# Tuning a minibinder against an RNase H domain

The target is a protein containing an RNase H type-1 domain, a fold known for cutting the RNA strand of RNA–DNA hybrids. The site spans helices and loops, combining an asparagine-rich patch, a few hydrophobic side chains and charges of both signs.

The target sequence: MQKIKTYTDGASRGNPGPSGIGALLFDEQDEKITQDFRYIGECTNNEAEYRALLLALDLAYDVTTEQVECFLDSELLVRQLNGQYSLKSEKLAKFYQEVKNRMMRFSTVTFTHVPREHPKLSMADKLANRAINEAKPTKGQVQS

The starting design, a helical minibinder of 81 residues: MTVEEVKKEAVEFLEKLSGKEKEELEKDVEEAVEIFKESGDFSESMIRNVAELFLLDVDNATEEQFETLKSFFKKLAKLVQ

Modelled complex:
């Protein structure tokens, strides 16, 4: 597969708070290749966004070593990854470096901001929130 | 209030909260203002993410302190919009 597209979102319910990540992968014909979601514990939204991207890049490596277009809802994260904003946190610097290391697996990796209203971004948001919802006991759930 | 007055208040708030050097915080707040201007993203999501960045290394930041910081960046975003 020559080029794939990833759509990722991180959700956090507090600062920090319960957090989930969602990732979807599509081919050049916009056919879905795979998706995943995970509860990641107590995180900030910025950390969740980085970890969602890391999940997508790990999934991408099973599919291609060529081109990966990454679409994200975080303008801040896109600018950090494109060198257009200085990273100030040691915690985020770790995740930034992990992204850079994973980029070495591919011929090309690009990062583009898309708004939340984008259908595939909305799907990633739903996956991230599903991860949080499934990790928490629901009202009426009586099992340990 | 002017952009410079709001930046000054945000830096003073962050200095008390984090204990970081005022000059460092001034640079960081200025860069955040520039990112609003350059991106053209003034959304609540962008404001939240910018505010969170300043609190990532601050232990025990309260929800009230986070809301206060968001209000500073909301004002800054509006003033440079």
């Amino acid at each position: 597969m020559q080029k794939i597209k990833t759509y990722t979102d991180g959700a956090s319910r507090g600062n920090p708070g319960p957090s989930g990540i969602g990732a979807l992968l599509f081919d050049e014909q916009d056919e879905k290749i795979t998706q995943d979601f995970r509860y990641i514990g107590e995180c900030t939204n910025n950390e969740a966004e980085y970890r969602a991207l890391l999940l997508a890049l790990d999934l991408a490596y099973d599919v291609t070593t060529e081109q990966v277009e990454c679409f994200l809802d975080s303008e801040l994260l896109v600018r950090q990854l494109n060198g257009q904003y200085s990273l100030k946190s040691e915690k985020l610097a770790k995740f930034y470096q992990e992204v850079k290391n994973r980029m070495m697996r591919f011929s090309t990796v690009t990062f583009t901001h898309v708004p939340r209203e984008h259908p595939k971004l909305s799907m990633a948001d739903k996956l991230a929130n599903r991860a949080i919802n499934e990790a928490k006991p629901t009202k009426g759930q009586v099992q340990s | 209030m002017t952009v410079e007055e709001v930046k000054k208040e945000a830096v003073e708030f962050l200095e008390k909260l984090s204990g970081k050097e005022k000059e460092e915080l001034e640079k960081d707040v200025e860069e955040a203002v520039e990112i609003f201007k350059e991106s053209g993203d003034f959304s609540e999501s962008m404001i939240r993410n910018v505010a969170e960045l300043f609190l990532l290394d601050v232990d025990n930041a309260t929800e009230e302190q986070f809301e206060t910081l968001k209000s500073f960046f909301k004002k800054l975003a509006k003033l440079v919009q």

All structures and outcomes here are computed predictions, untested by experiment. Each step makes one mutation in the current lead, the best design up to that point.

## Around the target's Glu75 and asparagine patch

Step 1 sets histidine in place of Ile35 against the starting design, and its predicted binding is inferior. Ile35, on the binder's helix 2, rests against the target's Arg79 and Tyr85. With histidine, no reliable binding arrangement emerges, which suggests that a polar ring suits this spot less well than an aliphatic side chain. Isoleucine stays.

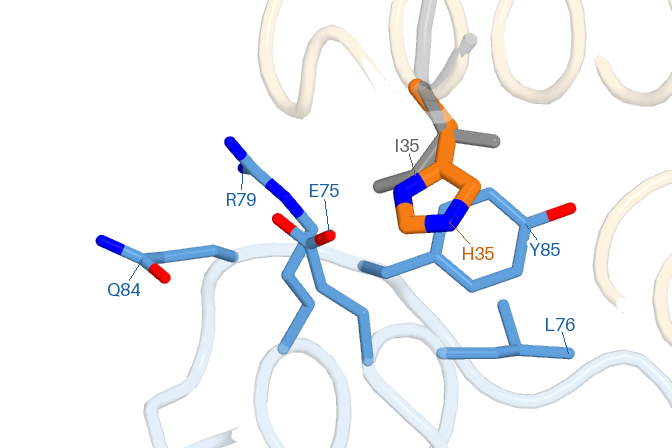
Histidine (orange) in place of Ile35 (gray), with target residues in blue, including Leu76, Arg79 and Tyr85. Throughout, dashed lines are the polar contacts of just the one model drawn; the discussion ignores those that don't recur across predictions.

When step 2 introduces aspartate in place of Asn49, on helix 3, the modelled complex is tighter. Both residues hydrogen-bond to the target's Asn45 and, through their backbone, to its Asn46, while some packing against Asn46 is lost. Aspartate keeps the shape and adds a negative charge, but the contacts do not explain the gain. This variant becomes the current lead.

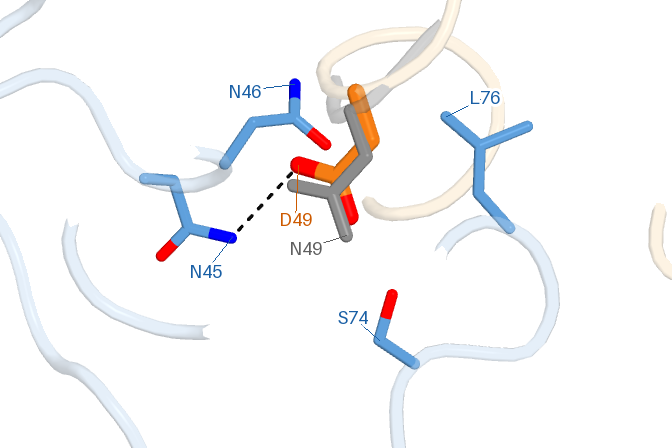
Aspartate in place of Asn49, with the target's Asn45, Asn46, Ser74 and Leu76.

In step 3, the complex with aspartate in place of Ser39 is predicted to be far looser than with the current lead. Ser39, on helix 2, lies against the target's Glu75, and the variant finds no dependable placement. Repulsion between two carboxylates is a plausible cause. Serine is kept.

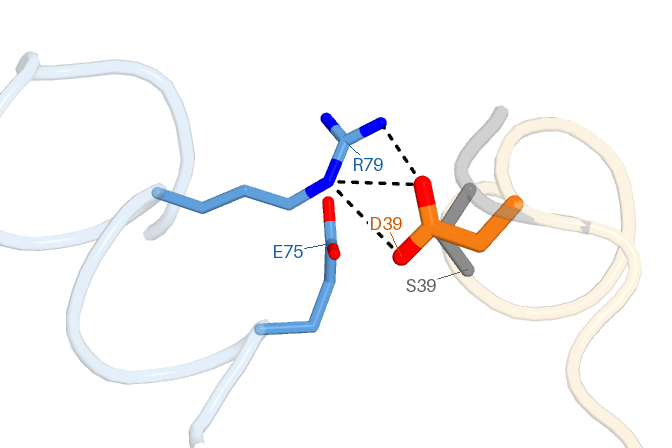
Aspartate in place of Ser39, with the target's Glu75 and Arg79.

Step 4 assesses aspartate in place of Phe66, on helix 4, and the variant is expected to bind less strongly than the current lead. The phenyl ring leans on the target's Asn15, which the shorter aspartate hardly reaches. The lost packing probably accounts for the drop, and the mutation is discarded.

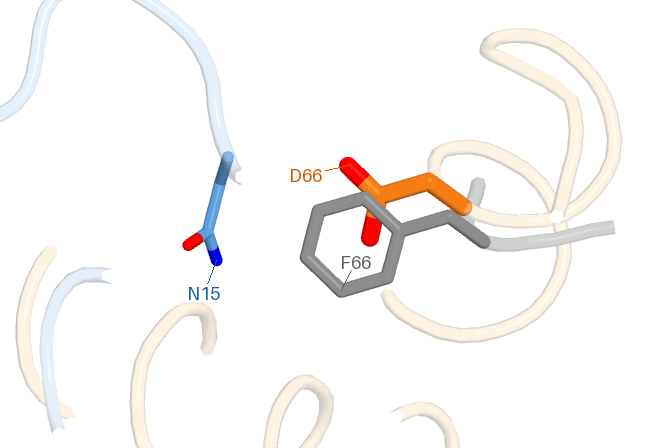
Aspartate in place of Phe66, with the target's Asn15.

Relative to the current lead, arginine in place of Ser39 makes a far poorer predicted binder in step 5. Although opposite in charge to the target's Glu75, arginine only grazes it, and the binder shifts. The binder's Glu31 loses its hydrogen bonds to the target's Ser86 and gains a salt bridge to Arg79, while the binder's Lys20 ends up beside the like-charged Lys88. Since both charges fare badly, position 39 seems to need a small, neutral residue, and serine stays.

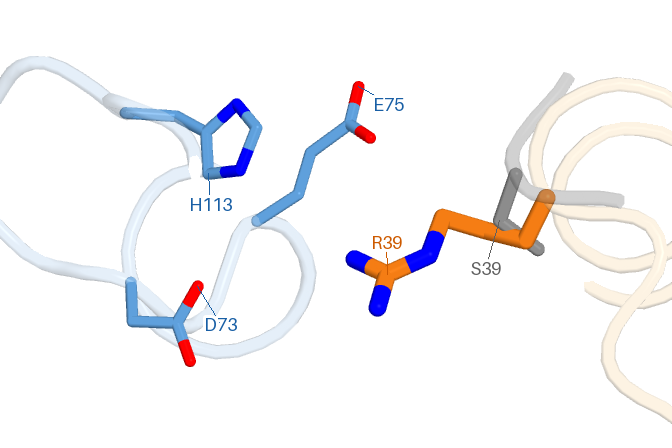
Arginine in place of Ser39, with the old binder laid onto the new pose and the target's Asp73, Glu75 and His113 drawn.

## Along the binder's helix 3

For step 6, the calculations indicate that isoleucine in place of Phe54 strongly disfavors complex formation. Phe54 lies against the target's Lys88, and with isoleucine the binder has no convincing position on the target. A smaller, branched side chain may fail to reproduce the ring's packing, at the interface or within the binder. The current lead stands.

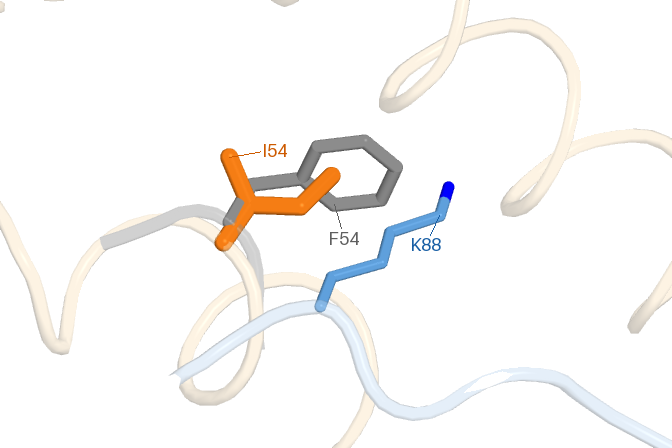
Isoleucine in place of Phe54, with the target's Lys88.

Step 7 compares tryptophan in place of Phe54 with the current lead, and its computed binding is inferior. The larger ring scarcely meets the target's Lys88, and the binder's Glu31 loses its hydrogen bond to the backbone of the target's Ser86. Staying aromatic costs less than isoleucine does, but phenylalanine appears to fit best and is retained.

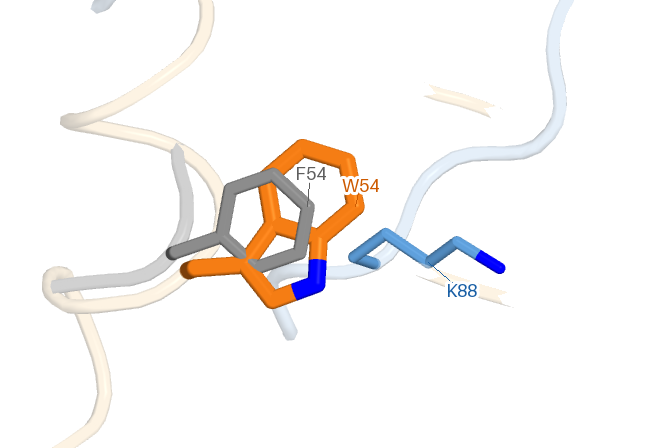
Tryptophan in place of Phe54, with the target's Lys88.

With leucine in place of Glu52 in step 8, the predicted complex is much weaker. Glu52 nestles among the target's Asn15, Thr44, Asn45 and Asn46, hydrogen-bonding to Thr44 and Asn46 and to the backbone of Asn45 and Asn46. A leucine side chain can make none of these bonds, which likely explains why the variant cannot be placed reliably. Glutamate stays.

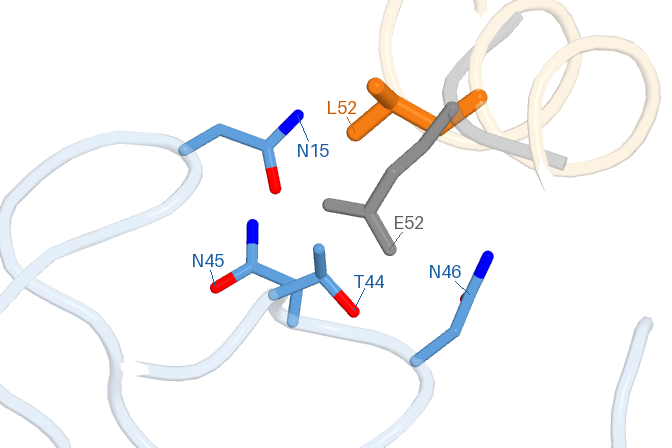
Leucine in place of Glu52, with the target's Asn15, Thr44, Asn45 and Asn46.

In step 9, the complex bearing lysine in place of Leu56 is expected to be far looser. Leu56 sits against the target's Thr44, Ser89 and Leu92, and its backbone hydrogen-bonds to Lys91. The variant has no well-defined binding mode, perhaps because a charged group is costly in this partly hydrophobic spot. It is not carried forward.

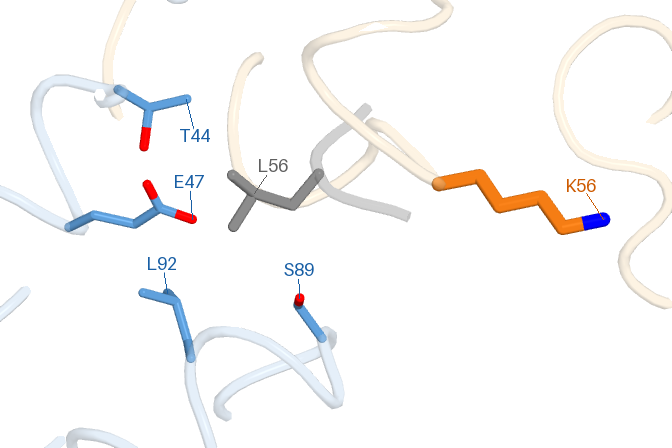
Lysine in place of Leu56, laid onto the earlier design's pose, with the target's Thr44, Glu47, Ser89 and Leu92.

## Beside the target's Tyr85

Step 10 tests leucine in place of Ile35, and the variant is predicted to bind more strongly than the current lead. Leucine keeps the contact with the target's Tyr85 but not with Arg79. The binder also loses the salt bridge from its Glu38 to Arg79, and the packing of its Met46 and Val50 against the target's Leu76. These losses do not explain an improvement, though leucine's greater preference for helices may contribute. The current lead now carries Leu35 and Asp49.

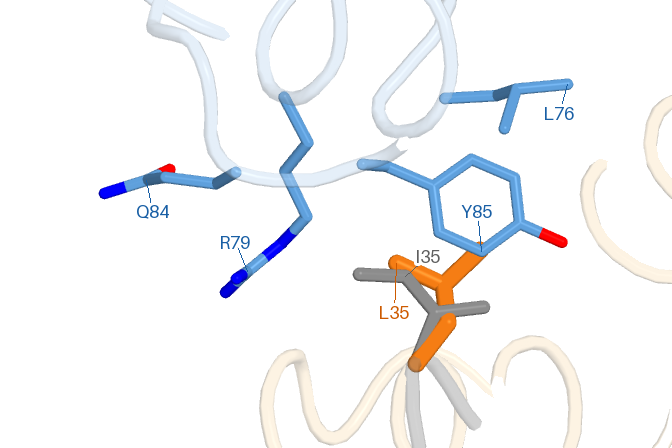
Leucine in place of Ile35, with the target's Leu76, Arg79, Gln84 and Tyr85.

In step 11, aspartate in place of Leu53, on helix 3, makes a far better predicted binder than the current lead. Leucine touches the target's Leu76, Tyr85, Lys88 and Leu92. Aspartate keeps the contacts with Lys88 and Leu92 and adds hydrogen bonds to Gln80 and to the backbone of Lys88 and Ser89.

The likely lesson is that a spot ringed by hydrophobic side chains can still offer backbone amides, which a carboxylate can pair with and leucine cannot. Asp53 joins Leu35 and Asp49 in the current lead.

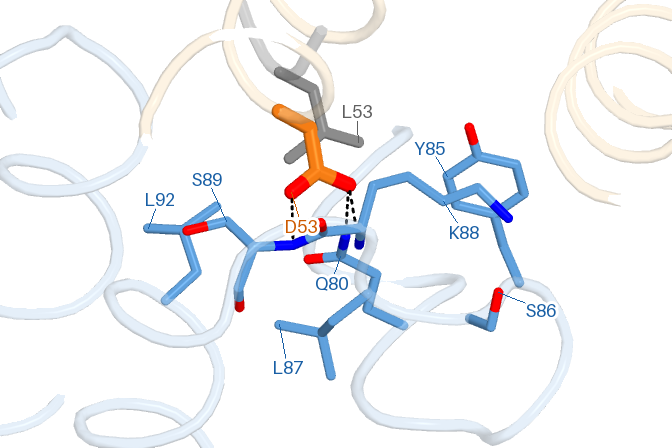
Aspartate in place of Leu53, with target residues including Gln80, Tyr85, Lys88, Ser89 and Leu92.

## Helix 3 and its adjoining loop

Step 12 sets lysine in place of Leu56 against this updated lead, and its predicted binding is inferior. This time the binder docks. Lysine retains leucine's packing with the target's Ser89, Lys91 and Leu92, and adds a hydrogen bond to Thr44 and a salt bridge to Glu47, but the backbone bond to Lys91 goes. The new bonds may not repay the cost of pulling a charge out of water. Leucine stays.

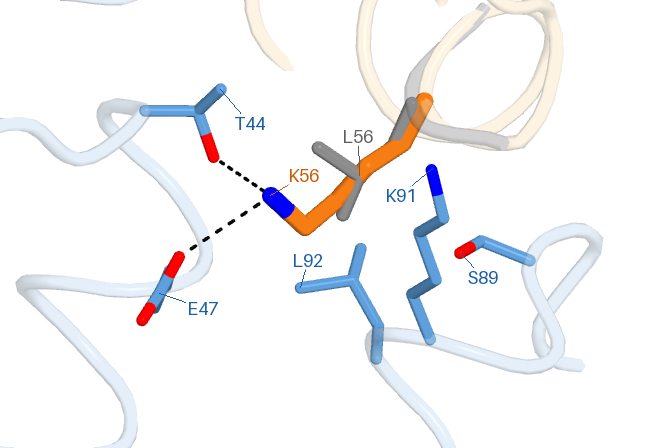
Lysine in place of Leu56, with the target's Thr44, Glu47, Ser89, Lys91 and Leu92.

When step 13 puts tyrosine in place of Asp57, in the loop after helix 3, the modelled complex is much weaker. Despite the like charge of the target's nearby Glu90, Asp57 hydrogen-bonds to Ser89 and to the backbone of Glu90 and Lys91, apparently capping the start of a target helix. Tyrosine merely rests on the target's Lys88, and the binder's Lys20 and Leu56 lose hydrogen bonds to the target too. The mutation is dropped.

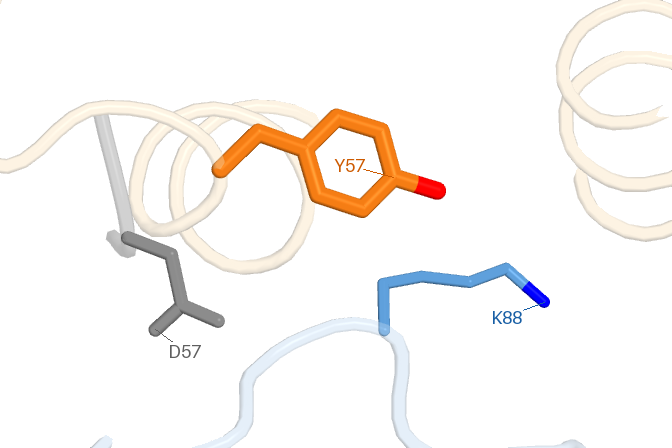
Tyrosine in place of Asp57, with the old binder laid onto the new pose and the target's Lys88 drawn.

In step 14, the complex with phenylalanine in place of Asp49 is computed to be far looser. The backbone bond to the target's Asn46 and the contact with Leu76 survive, and the ring also reaches the target's Asn45, Glu49 and Ser74. However, the binder's Asp53 loses its bonds to Gln80 and the Lys88 backbone, and its Asp28 loses a salt bridge to Lys88. The added bulk seems to disturb more valuable contacts elsewhere, so aspartate remains.

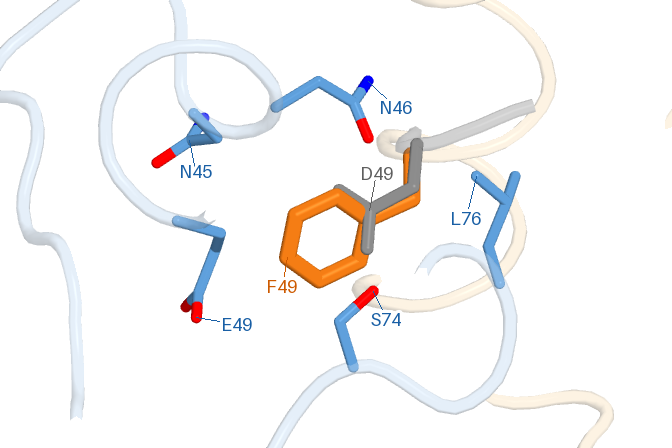
Phenylalanine in place of the binder's Asp49, with the target's Asn45, Asn46, Glu49, Ser74 and Leu76.

## The target's stretch from Arg79 to Lys91

Step 15 examines histidine in place of Glu31, on helix 2, and the variant is expected to bind less strongly than the current lead. Glutamate hydrogen-bonds to the side chain and backbone of the target's Ser86 and forms a salt bridge with Lys88. Histidine keeps only the packing against Tyr85. A new salt bridge from the binder's Asp59 to the target's Lys91 apparently cannot compensate, and glutamate is kept.

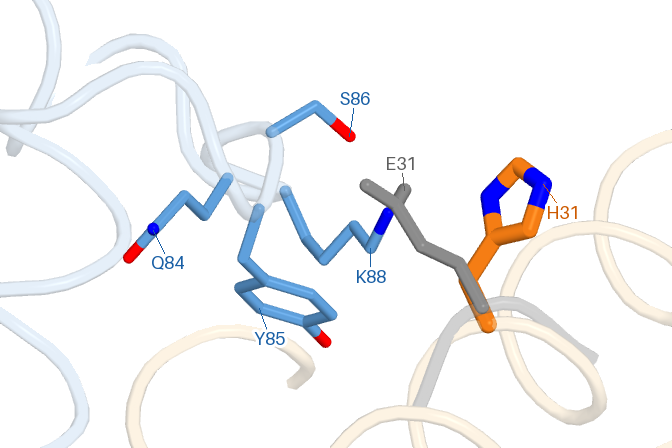
Histidine in place of Glu31, with the target's Gln84, Tyr85, Ser86 and Lys88.

Relative to the current lead, histidine in place of Leu35 makes a far poorer predicted binder in step 16. In this lead, leucine touches both Arg79 and Tyr85 of the target. Histidine contacts Leu76 and Tyr85 and hydrogen-bonds to Arg79, while the binder's Asp49 loses touch with Leu76. The contacts alone do not explain so large a drop, but as in step 1, an aliphatic side chain seems preferred. Leucine stays.

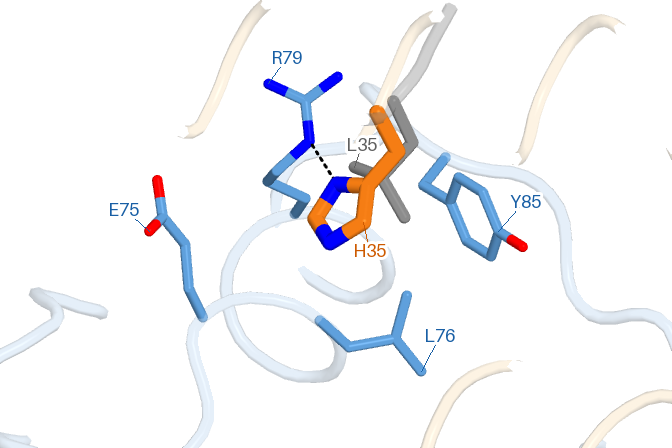
Histidine in place of Leu35, with the target's Glu75, Leu76, Arg79 and Tyr85.

For step 17, the calculations indicate that leucine in place of Asp57 strongly disfavors complex formation. Leucine makes no lasting contact with the target, and the binder's Lys20 and Leu56 lose the same hydrogen bonds as with tyrosine. Both results point to the short carboxylate as an anchor for this loop. The current lead is unchanged.

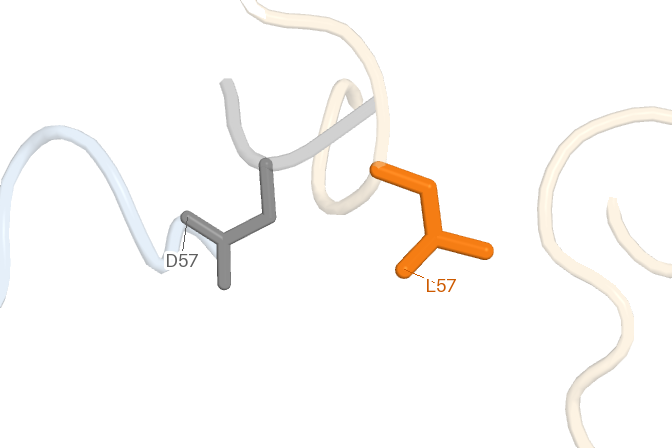
Leucine in place of Asp57, with the old binder laid onto the new pose and no target residue near enough to draw.

## The whole interface

The best design has leucine in place of Ile35, aspartate in place of Asn49 and aspartate in place of Leu53. Its interface is modelled with confidence, and it is predicted to bind far better than the starting design.

The final sequence: MTVEEVKKEAVEFLEKLSGKEKEELEKDVEEAVELFKESGDFSESMIRDVAEDFLLDVDNATEEQFETLKSFFKKLAKLVQ

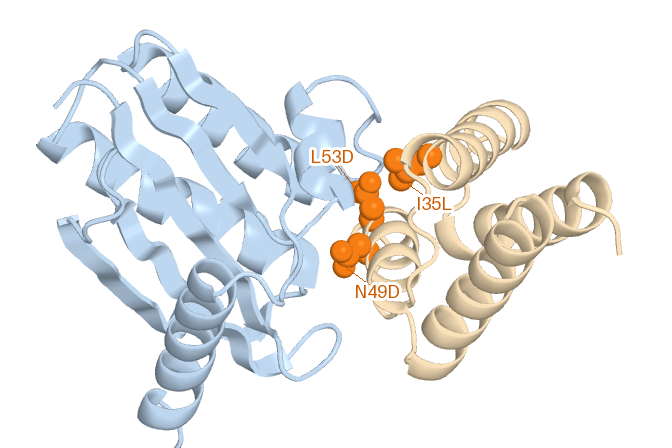
The final complex, with the target in pale blue, the binder in pale orange and the side chains that differ from the start as orange spheres.

Above all, the predictions favor acidic side chains positioned to hydrogen-bond with the target's backbone. The binder's Glu52 serves the target's Asn45 and Asn46, while its Glu31, Asp53 and Asp57 follow the target from Ser86 to Lys91. Asp53 brings the largest predicted gain, and every replacement tried for the other three is unfavorable. Aspartate is also preferred at binder position 49, for less clear reasons.

Around these anchors, the predictions favor well-fitted nonpolar residues on the binder: leucine at 35 against the target's Tyr85, leucine at 56 against Leu92, and phenylalanine at 54 and 66 against Lys88 and Asn15, respectively. Small, neutral serine is the best of those tried at 39.

The changes to avoid, by these predictions, are a charge at 39, lysine at 56, aspartate at 66, histidine at 31 or 35, a differently shaped residue at 54, and a hydrophobic or aromatic side chain at 49, 52 or 57. A new salt bridge or extra packing does not ensure better predicted binding, especially when hydrogen bonds to the target's backbone are lost in exchange.